# A nanobody against a Knr4/Smi1-like protein

The target was a Knr4/Smi1-like domain-containing protein from Pseudomonadota. Its site combined an exposed hydrophobic loop, a cluster of glutamates and the face of a helix.

Target sequence: MDSMNIEALKQILQSWINEGYAEGELSVEPEWYVLWHPEEIEEINRDYQLPEYAPGFLTFGGNGGGELLVVNDVGEVFYLPSIGMAPDTAIKIASNLQEFKEYMQ

Starting nanobody (VHH, 121 residues): DVQLVESGGGLVQPGGSLRLSCAASGFTVSSYPMGWFRQAPGKEREFIGSIQPIGGRTFYAVSEKGRFTISRDNSKNTLYLQMNSLRPEDTAVYYCAALEEISPHSPKTYWGQGTLVTVSS

Structure prediction before any mutation:
């Protein structure tokens, strides 16, 4: 079981961007995705205060409507609200980032 | 200028109901994520629930357990919190909040001044 950290996430996002993914429809909730750029994800996570409000999660995108796409330290994928952010508000949508990628269009 | 003004607080008996309002100006309530929080004396601010701009998906704190409902009326630019089956431990100042996300680098939360809810016989 691979651990997920910021450097691994940056590499995955860069790979997806190189394949042409940026934003589009998701086949599951929250129905839309916008990927953060790898160079920006440290700052974005700090600006949303994930270390304080949702420890154990890293945001890698959002749906443009107040829901963040996040991954935990074991690579499971969730969405959670940007207001009222907490680990118990996270809703699981995939077991890993490869599965999540299959939902992106 | 973004402003949030809560109203509807007051004294209510245990078991009663109360609806709080949050009148917004400077933005459209359907355009920002919004939510309700509360703070009891001597306690940290506590999340109650939120509503998303598009689609209106709601999130509620697990501890709330279905007594409170968030809604909005876009024609009045107002967010609501319906509180049912009130208990003395619901006594708190209730705050409305809105999240402005001009960019993913600059999220900013706006807060109202609060409205006091007292649940007491």
């Amino acid at each position: 079981m691979d651990s997920m950290n910021i450097e691994a996430l940056k590499q995955i996002l860069q790979s997806w961007i190189n394949e042409g993914y940026a934003e589009g429809e998701l086949s599951v909730e929250p129905e839309w995705y916008v990927l953060w750029h790898p160079e920006e994800i440290e700052e974005i996570n700090r600006d949303y205060q994930l270390p304080e409000y949702a420890p154990g999660f890293l945001t890698f995108g959002g749906n443009g409507g107040g829901e963040l796409l996040v991954v935990n330290d074991v690579g499971e994928v969730f969405y959670l609200p940007s207001i009222g952010m907490a680990p118990d508000t996270a809703i699981k949508i995939a077991s890993n980032l490869q599965e999540f990628k299959e939902y992106m269009q | 200028d973004v402003q949030l003004v809560e109203s509807g607080g007051g004294l209510v008996q245990p078991g009663g109901s109360l609806r709080l309002s949050c009148a917004a100006s400077g933005f459209t309530v359907s355009s920002y994520p919004m939510g309700w929080f509360r703070q009891a004396p001597g306690k940290e601010r506590e999340f109650i629930g939120s509503i998303q701009p598009i689609g209106g998906r709601t999130f509620y704190a697990v501890s709330e357990k279905g007594r409170f409902t968030i809604s909005r009326d876009n024609s009045k630019n107002t967010l609501y919190l319906q509180m049912n089956s009130l208990r003395p431990e619901d006594t708190a100042v209730y705050y409305c909040a809105a999240l402005e996300e001009i960019s993913p680098h600059s999220p900013k939360t706006y807060w109202g001044q609060g409205t006091l809810v007292t649940v007491s016989s």

All structures and binding outcomes here were estimated by computation, and none was measured. Residues are numbered sequentially along each chain, without an antibody numbering scheme.

In the starting model, the binder's P33, F37, F47, S50 and L99 surrounded target I83. CDR2 faced target E29, E31, E67, Y79 and P81, while CDR3 lay along the target helix bearing E40, I44, D47 and Y48. A script chose the edits, and each variant was built on, and compared with, the best design so far.

## CDR2 against the glutamates and strands

Introducing Q52->M in CDR2 gave a large improvement in predicted binding. Glutamine had rested against target G66 and E67. Methionine kept those contacts and also reached target P81, although binder P33 lost its contact with target G66. A flexible, nonpolar side chain probably suited the proline ring better than an amide did. The edit was carried forward.

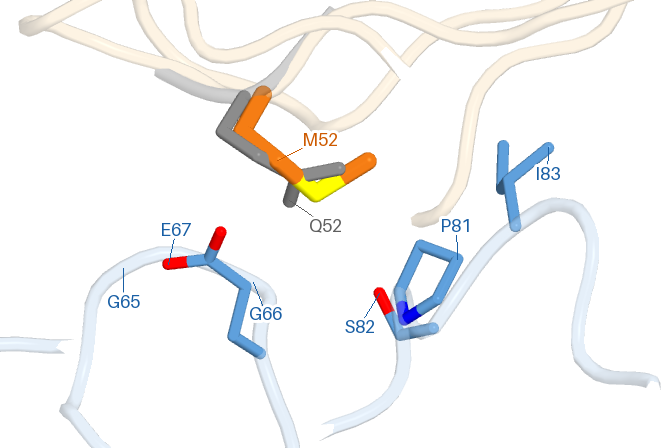
Q52->M, with the old side chain in gray, the new one in orange, and target residues including G66, E67 and P81 in blue. The close-ups each come from a single predicted structure, whose polar contacts are dashed; the text follows the consensus of the predictions, so the two can differ.

The predicted effect of R57->H, also in CDR2, was much weaker target engagement. Arginine had formed salt bridges with target E29, E31 and E67 while lying against target Y79. With histidine, the binder could not be placed reliably. A shorter, mostly neutral side chain was presumably unable to span the acidic cluster, and arginine stayed.

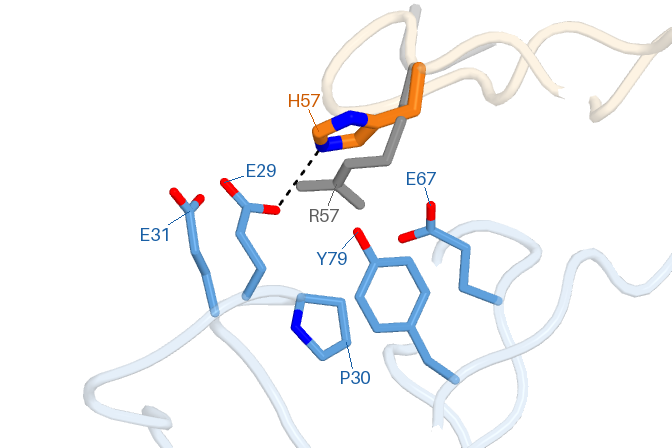
R57->H beside target E29, E31, E67 and Y79.

Owing to F59->L, the modelled complex weakened sharply. This CDR2 phenylalanine had covered target E67, Y79 and P81, whereas leucine met target P81 and T89. Elsewhere, binder P33 regained target G66, but binder P33 and F47 came away from target I83, and binder S50 lost its hydrogen bond to that residue's backbone. The broad ring seemed to help seat neighbouring parts of the interface, and it was retained.

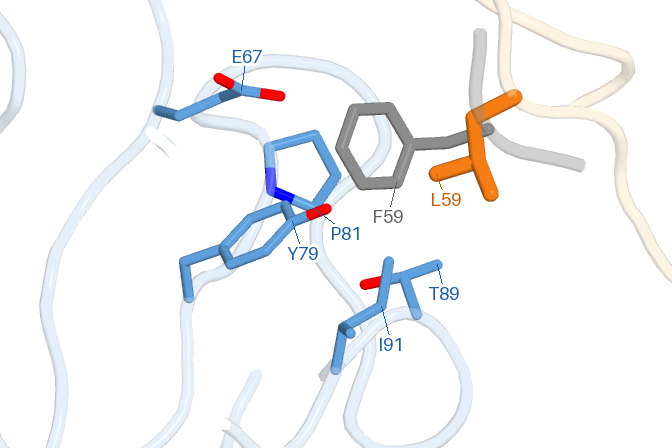
F59->L with target E67, Y79, P81 and T89.

It seemed that R57->E left predicted affinity lower. Glutamate made a hydrogen bond to target Y79, but it gave up the salt bridges and put a negative charge near target E29 and E67, where repulsion would be expected. The edit was dropped.

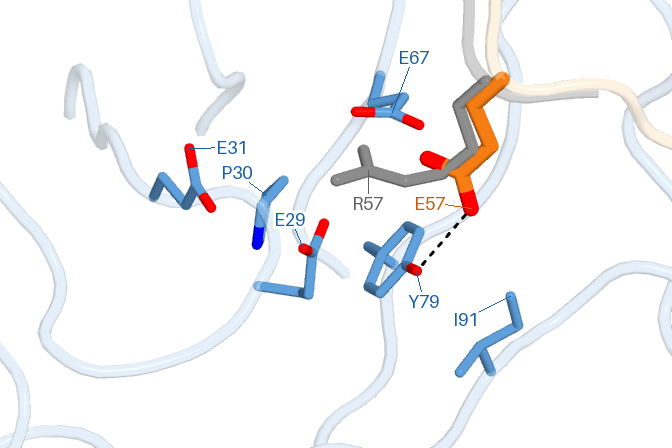
R57->E among target E29, E31, E67 and Y79.

## Around the target's I83 loop and P81

Introducing G35->D in CDR1 brought a steep decline in predicted binding. Glycine had only grazed target I83, and the aspartate variant had no dependable bound arrangement. There may have been too little room for a side chain, particularly a charged one beside a hydrophobic residue. Glycine stayed.

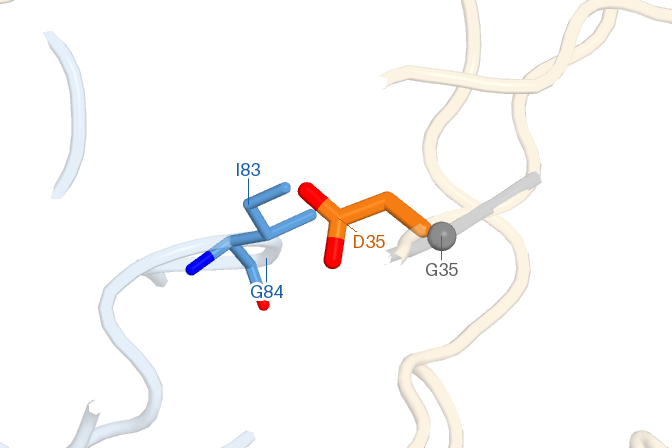
G35->D laid onto the earlier design's pose, near target I83 and G84.

With F59->V, computed engagement fell far below that of the best design so far. Like leucine, valine touched target P81 and T89 but not E67 or Y79, and binder F47 again lost target I83. Hydrophobicity alone apparently could not replace the reach and flat face of phenylalanine, so the edit was discarded.

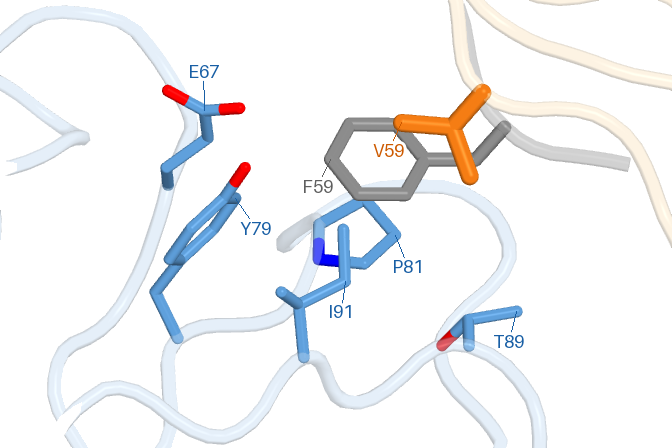
F59->V alongside target E67, Y79, P81 and T89.

## The glycine loop and its acidic neighbours

After P53->Y in CDR2, the complex was predicted to hold about as well as before. Proline had lain against target G65. Tyrosine kept that contact and added a hydrogen bond to the backbone of target G64 and a backbone-to-backbone one with target G65, which binder I54 now touched too. The added contacts did not explain the unchanged outcome, and proline was kept.

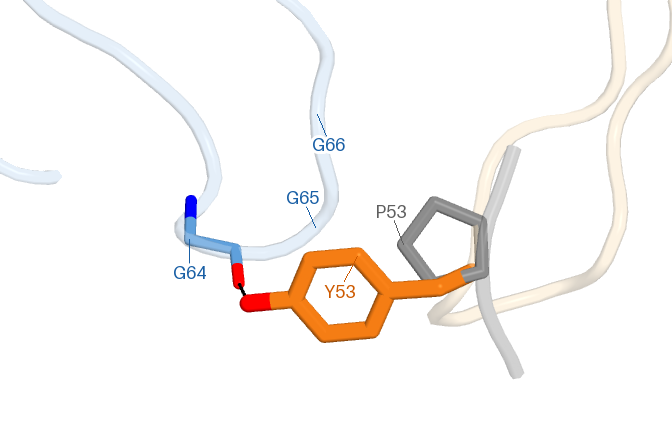
P53->Y at target G64, G65 and G66.

R57->G appeared to lower the expected affinity. A backbone hydrogen bond to target E67 took the place of arginine's salt bridges and its contact with target Y79. That was probably poor compensation for losing the whole side chain, and the edit was not kept.

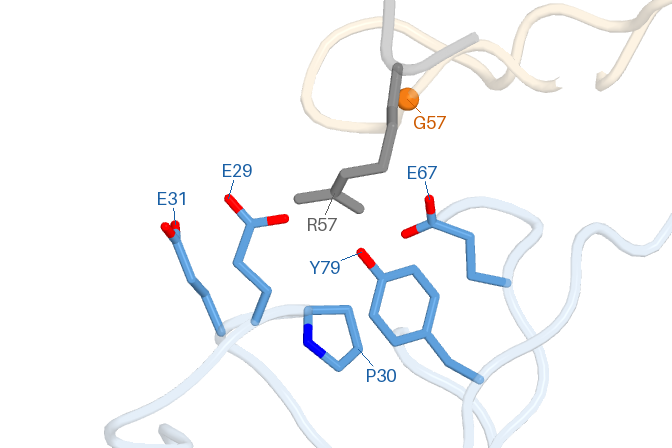
R57->G with target E29, E31, E67 and Y79.

## CDR1 at I83 and CDR3 on the helix

Introducing G35->K produced a large drop in modelled binding. Where glycine had sat just within reach of target I83, lysine left the binder without a trustworthy placement. Since both charges had now fared badly here, the likelier problem was added bulk or the burial of any charge. Glycine remained.

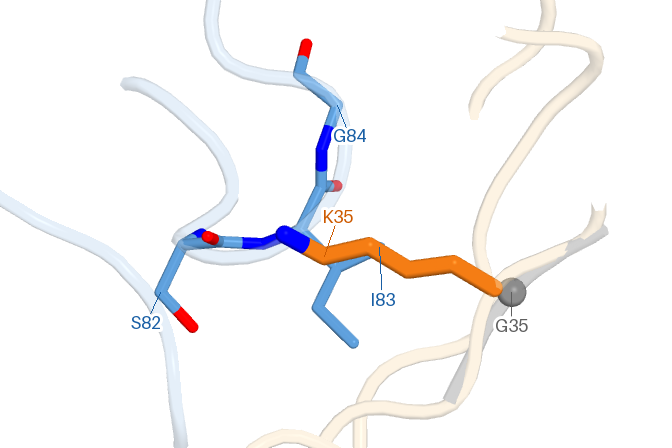
G35->K laid onto the earlier design's pose, beside target S82, I83 and G84.

The effect of H105->L in CDR3 was greatly reduced predicted engagement. Histidine had leaned on target I44 in the best design so far, and leucine yielded no reliable complex. That contact alone did not explain the loss, since leucine usually pairs well with isoleucine. The acidic surroundings may have favored a polar residue, as histidine's hydrogen bond to target E40 in the starting model suggested. Histidine stayed.

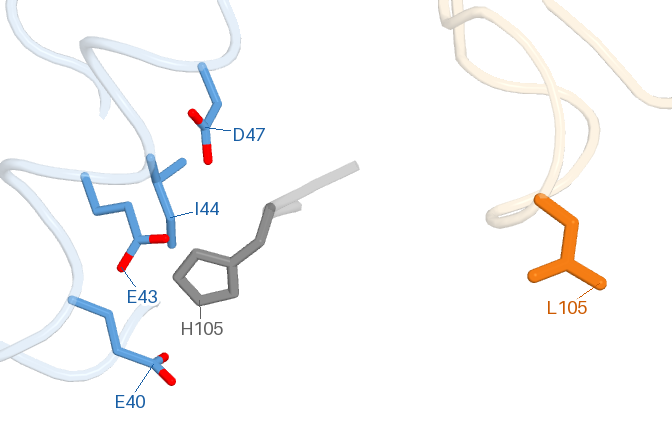
H105->L laid onto the earlier design's pose, with target E40, E43, I44 and D47.

Owing to P33->L in CDR1, the computed complex became much weaker. Proline had formed part of the pocket around target I83, and with leucine the binding arrangement was uncertain. The larger side chain may have crowded the pocket, or the loop may have needed proline's rigidity. The edit was dropped.

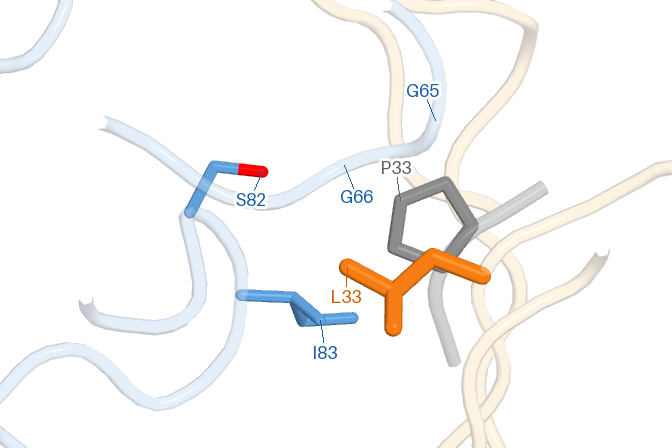
P33->L near target G65, G66, S82 and I83.

## Position 57 at the acidic cluster

It seemed that R57->Y left predicted affinity far lower. Tyrosine merely brushed target E29, E31 and E67, which arginine had bridged, and binder F47 lost contact with target I83. As with histidine, a rigid ring without a full positive charge appeared to fit poorly. Arginine was retained.

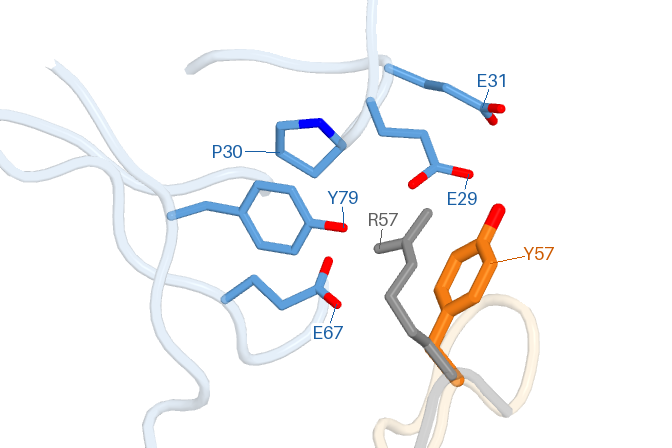
R57->Y beside target E29, E31, E67 and Y79.

Introducing R57->K gave a decline in predicted binding. Lysine kept the salt bridge to target E29 and both touched and hydrogen-bonded to target Y79, while binder I54 picked up target G65. The bridges to target E31 and E67 were gone, however. Charge alone seemed insufficient without arginine's broad guanidinium group, which can engage several carboxylates at once. The edit was set aside.

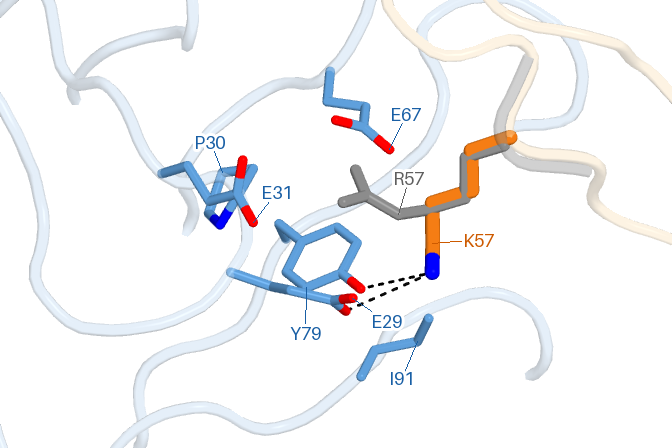
R57->K among target E29, E31, E67 and Y79.

## The pocket around target I83

With S50->M in CDR2, modelled engagement was sharply reduced. Serine had nestled against target I83 and hydrogen-bonded to its backbone, whereas the methionine variant could not be positioned with confidence. Both the added bulk and the missing hydroxyl could have contributed. Serine stayed.

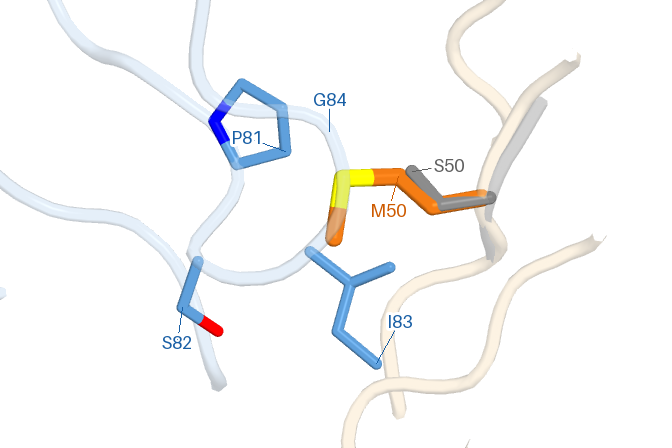
S50->M laid onto the earlier design's pose, with target P81, S82, I83 and G84.

Owing to S50->A, the predicted complex weakened greatly. Alanine lost the backbone hydrogen bond and scarcely reached target I83, and binder F47 also parted from that residue. A new hydrogen bond from binder E101 to target S82 did not make up the difference. With small and large replacements both rejected, serine's hydroxyl looked like the important feature.

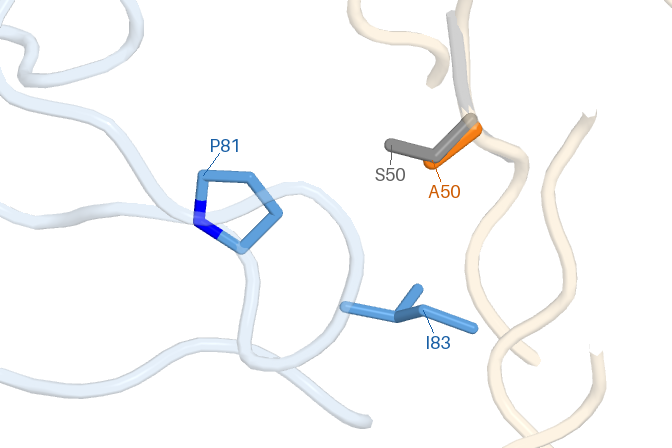
S50->A next to target P81 and I83.

L99->Y in CDR3 appeared to leave computed affinity much lower. Tyrosine kept leucine's contacts with target S82 and I83 and added target Y48, while binder P33 gained target G66. These contacts did not account for the loss, though a larger, more polar ring may have sat uneasily at the pocket. Leucine was kept.

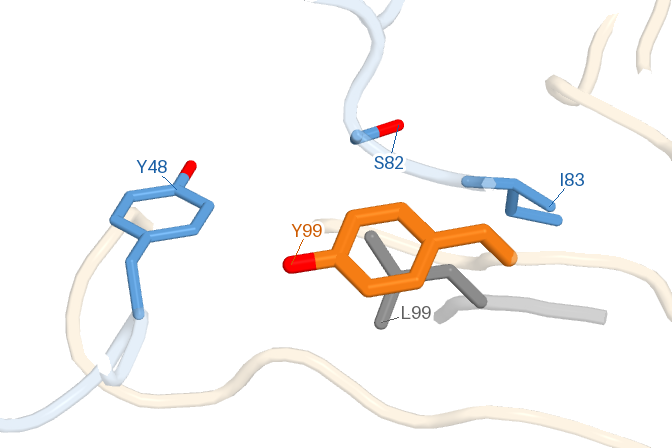
L99->Y with target Y48, S82 and I83.

## The CDR2 turn near target E31

Introducing G55->R gave an improvement in predicted binding. Glycine had made no lasting contact with the target, whereas arginine lay against target E31 and formed a salt bridge with it. The gain plausibly came from offering the acidic cluster more positive charge while binder R57 stayed in place. This edit was carried forward alongside Q52->M.

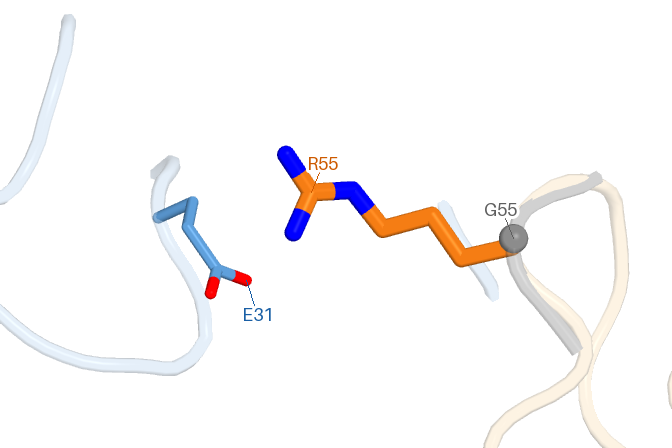
G55->R beside target E31.

The effect of R57->L was reduced predicted engagement relative to this new best design. Leucine could form no salt bridges and only skimmed target E67 and Y79. Binder R55 gained a salt bridge to target E67 but lost its close packing against target E31. In CDR3, binder L99 gained target S82, while binder P104 lost target W36 and I44. The nearby arginine apparently could not stand in for R57, which was retained.

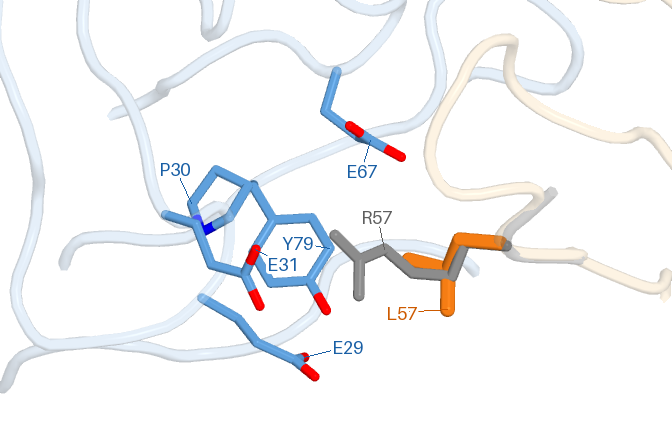
R57->L with target E29, E31, E67 and Y79.

## The base of CDR3

Owing to A98->I, the modelled complex weakened severely. Alanine had made only glancing contact with target I83, and no convincing bound structure emerged with isoleucine. A branched side chain may have crowded the pocket or disturbed the base of the loop. The edit was discarded.

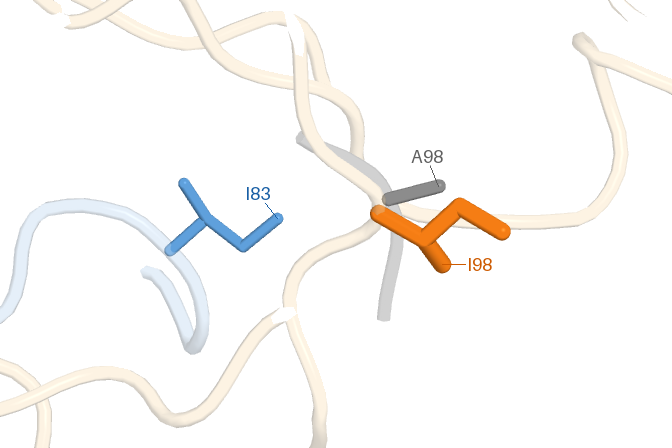
A98->I laid onto the earlier design's pose, near target I83.

## The interface as a whole

The best design overall carried Q52->M and G55->R. It was predicted to bind far better than the starting nanobody, and its interface was modelled with confidence.

Final sequence: DVQLVESGGGLVQPGGSLRLSCAASGFTVSSYPMGWFRQAPGKEREFIGSIMPIRGRTFYAVSEKGRFTISRDNSKNTLYLQMNSLRPEDTAVYYCAALEEISPHSPKTYWGQGTLVTVSS

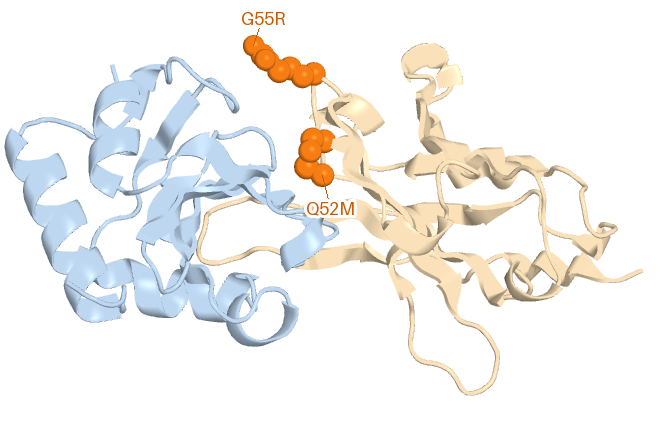
The final complex, with the target in pale blue, the binder in pale orange, and the side chains from Q52->M and G55->R as orange spheres.

The predictions favored a close-fitting pocket for target I83, lined by binder P33, F37, F47 and L99, with a small hydroxyl side chain at binder position 50 to bond to the target backbone. Beside it, they favored a flexible, nonpolar methionine at binder position 52 and an aromatic ring at 59, both reaching target E67 and P81. The target's glutamates were best met by arginines at binder positions 55 and 57, and even lysine fell short at 57. Along the target helix, binder P104, H105 and P107 supplied the contacts, with histidine preferred to leucine at 105.

The changes to avoid, by these predictions, were larger side chains at binder positions 33, 35, 98 and 99, loss of the hydroxyl at 50, smaller aliphatic residues at 59, and replacement of R57, above all with a ring.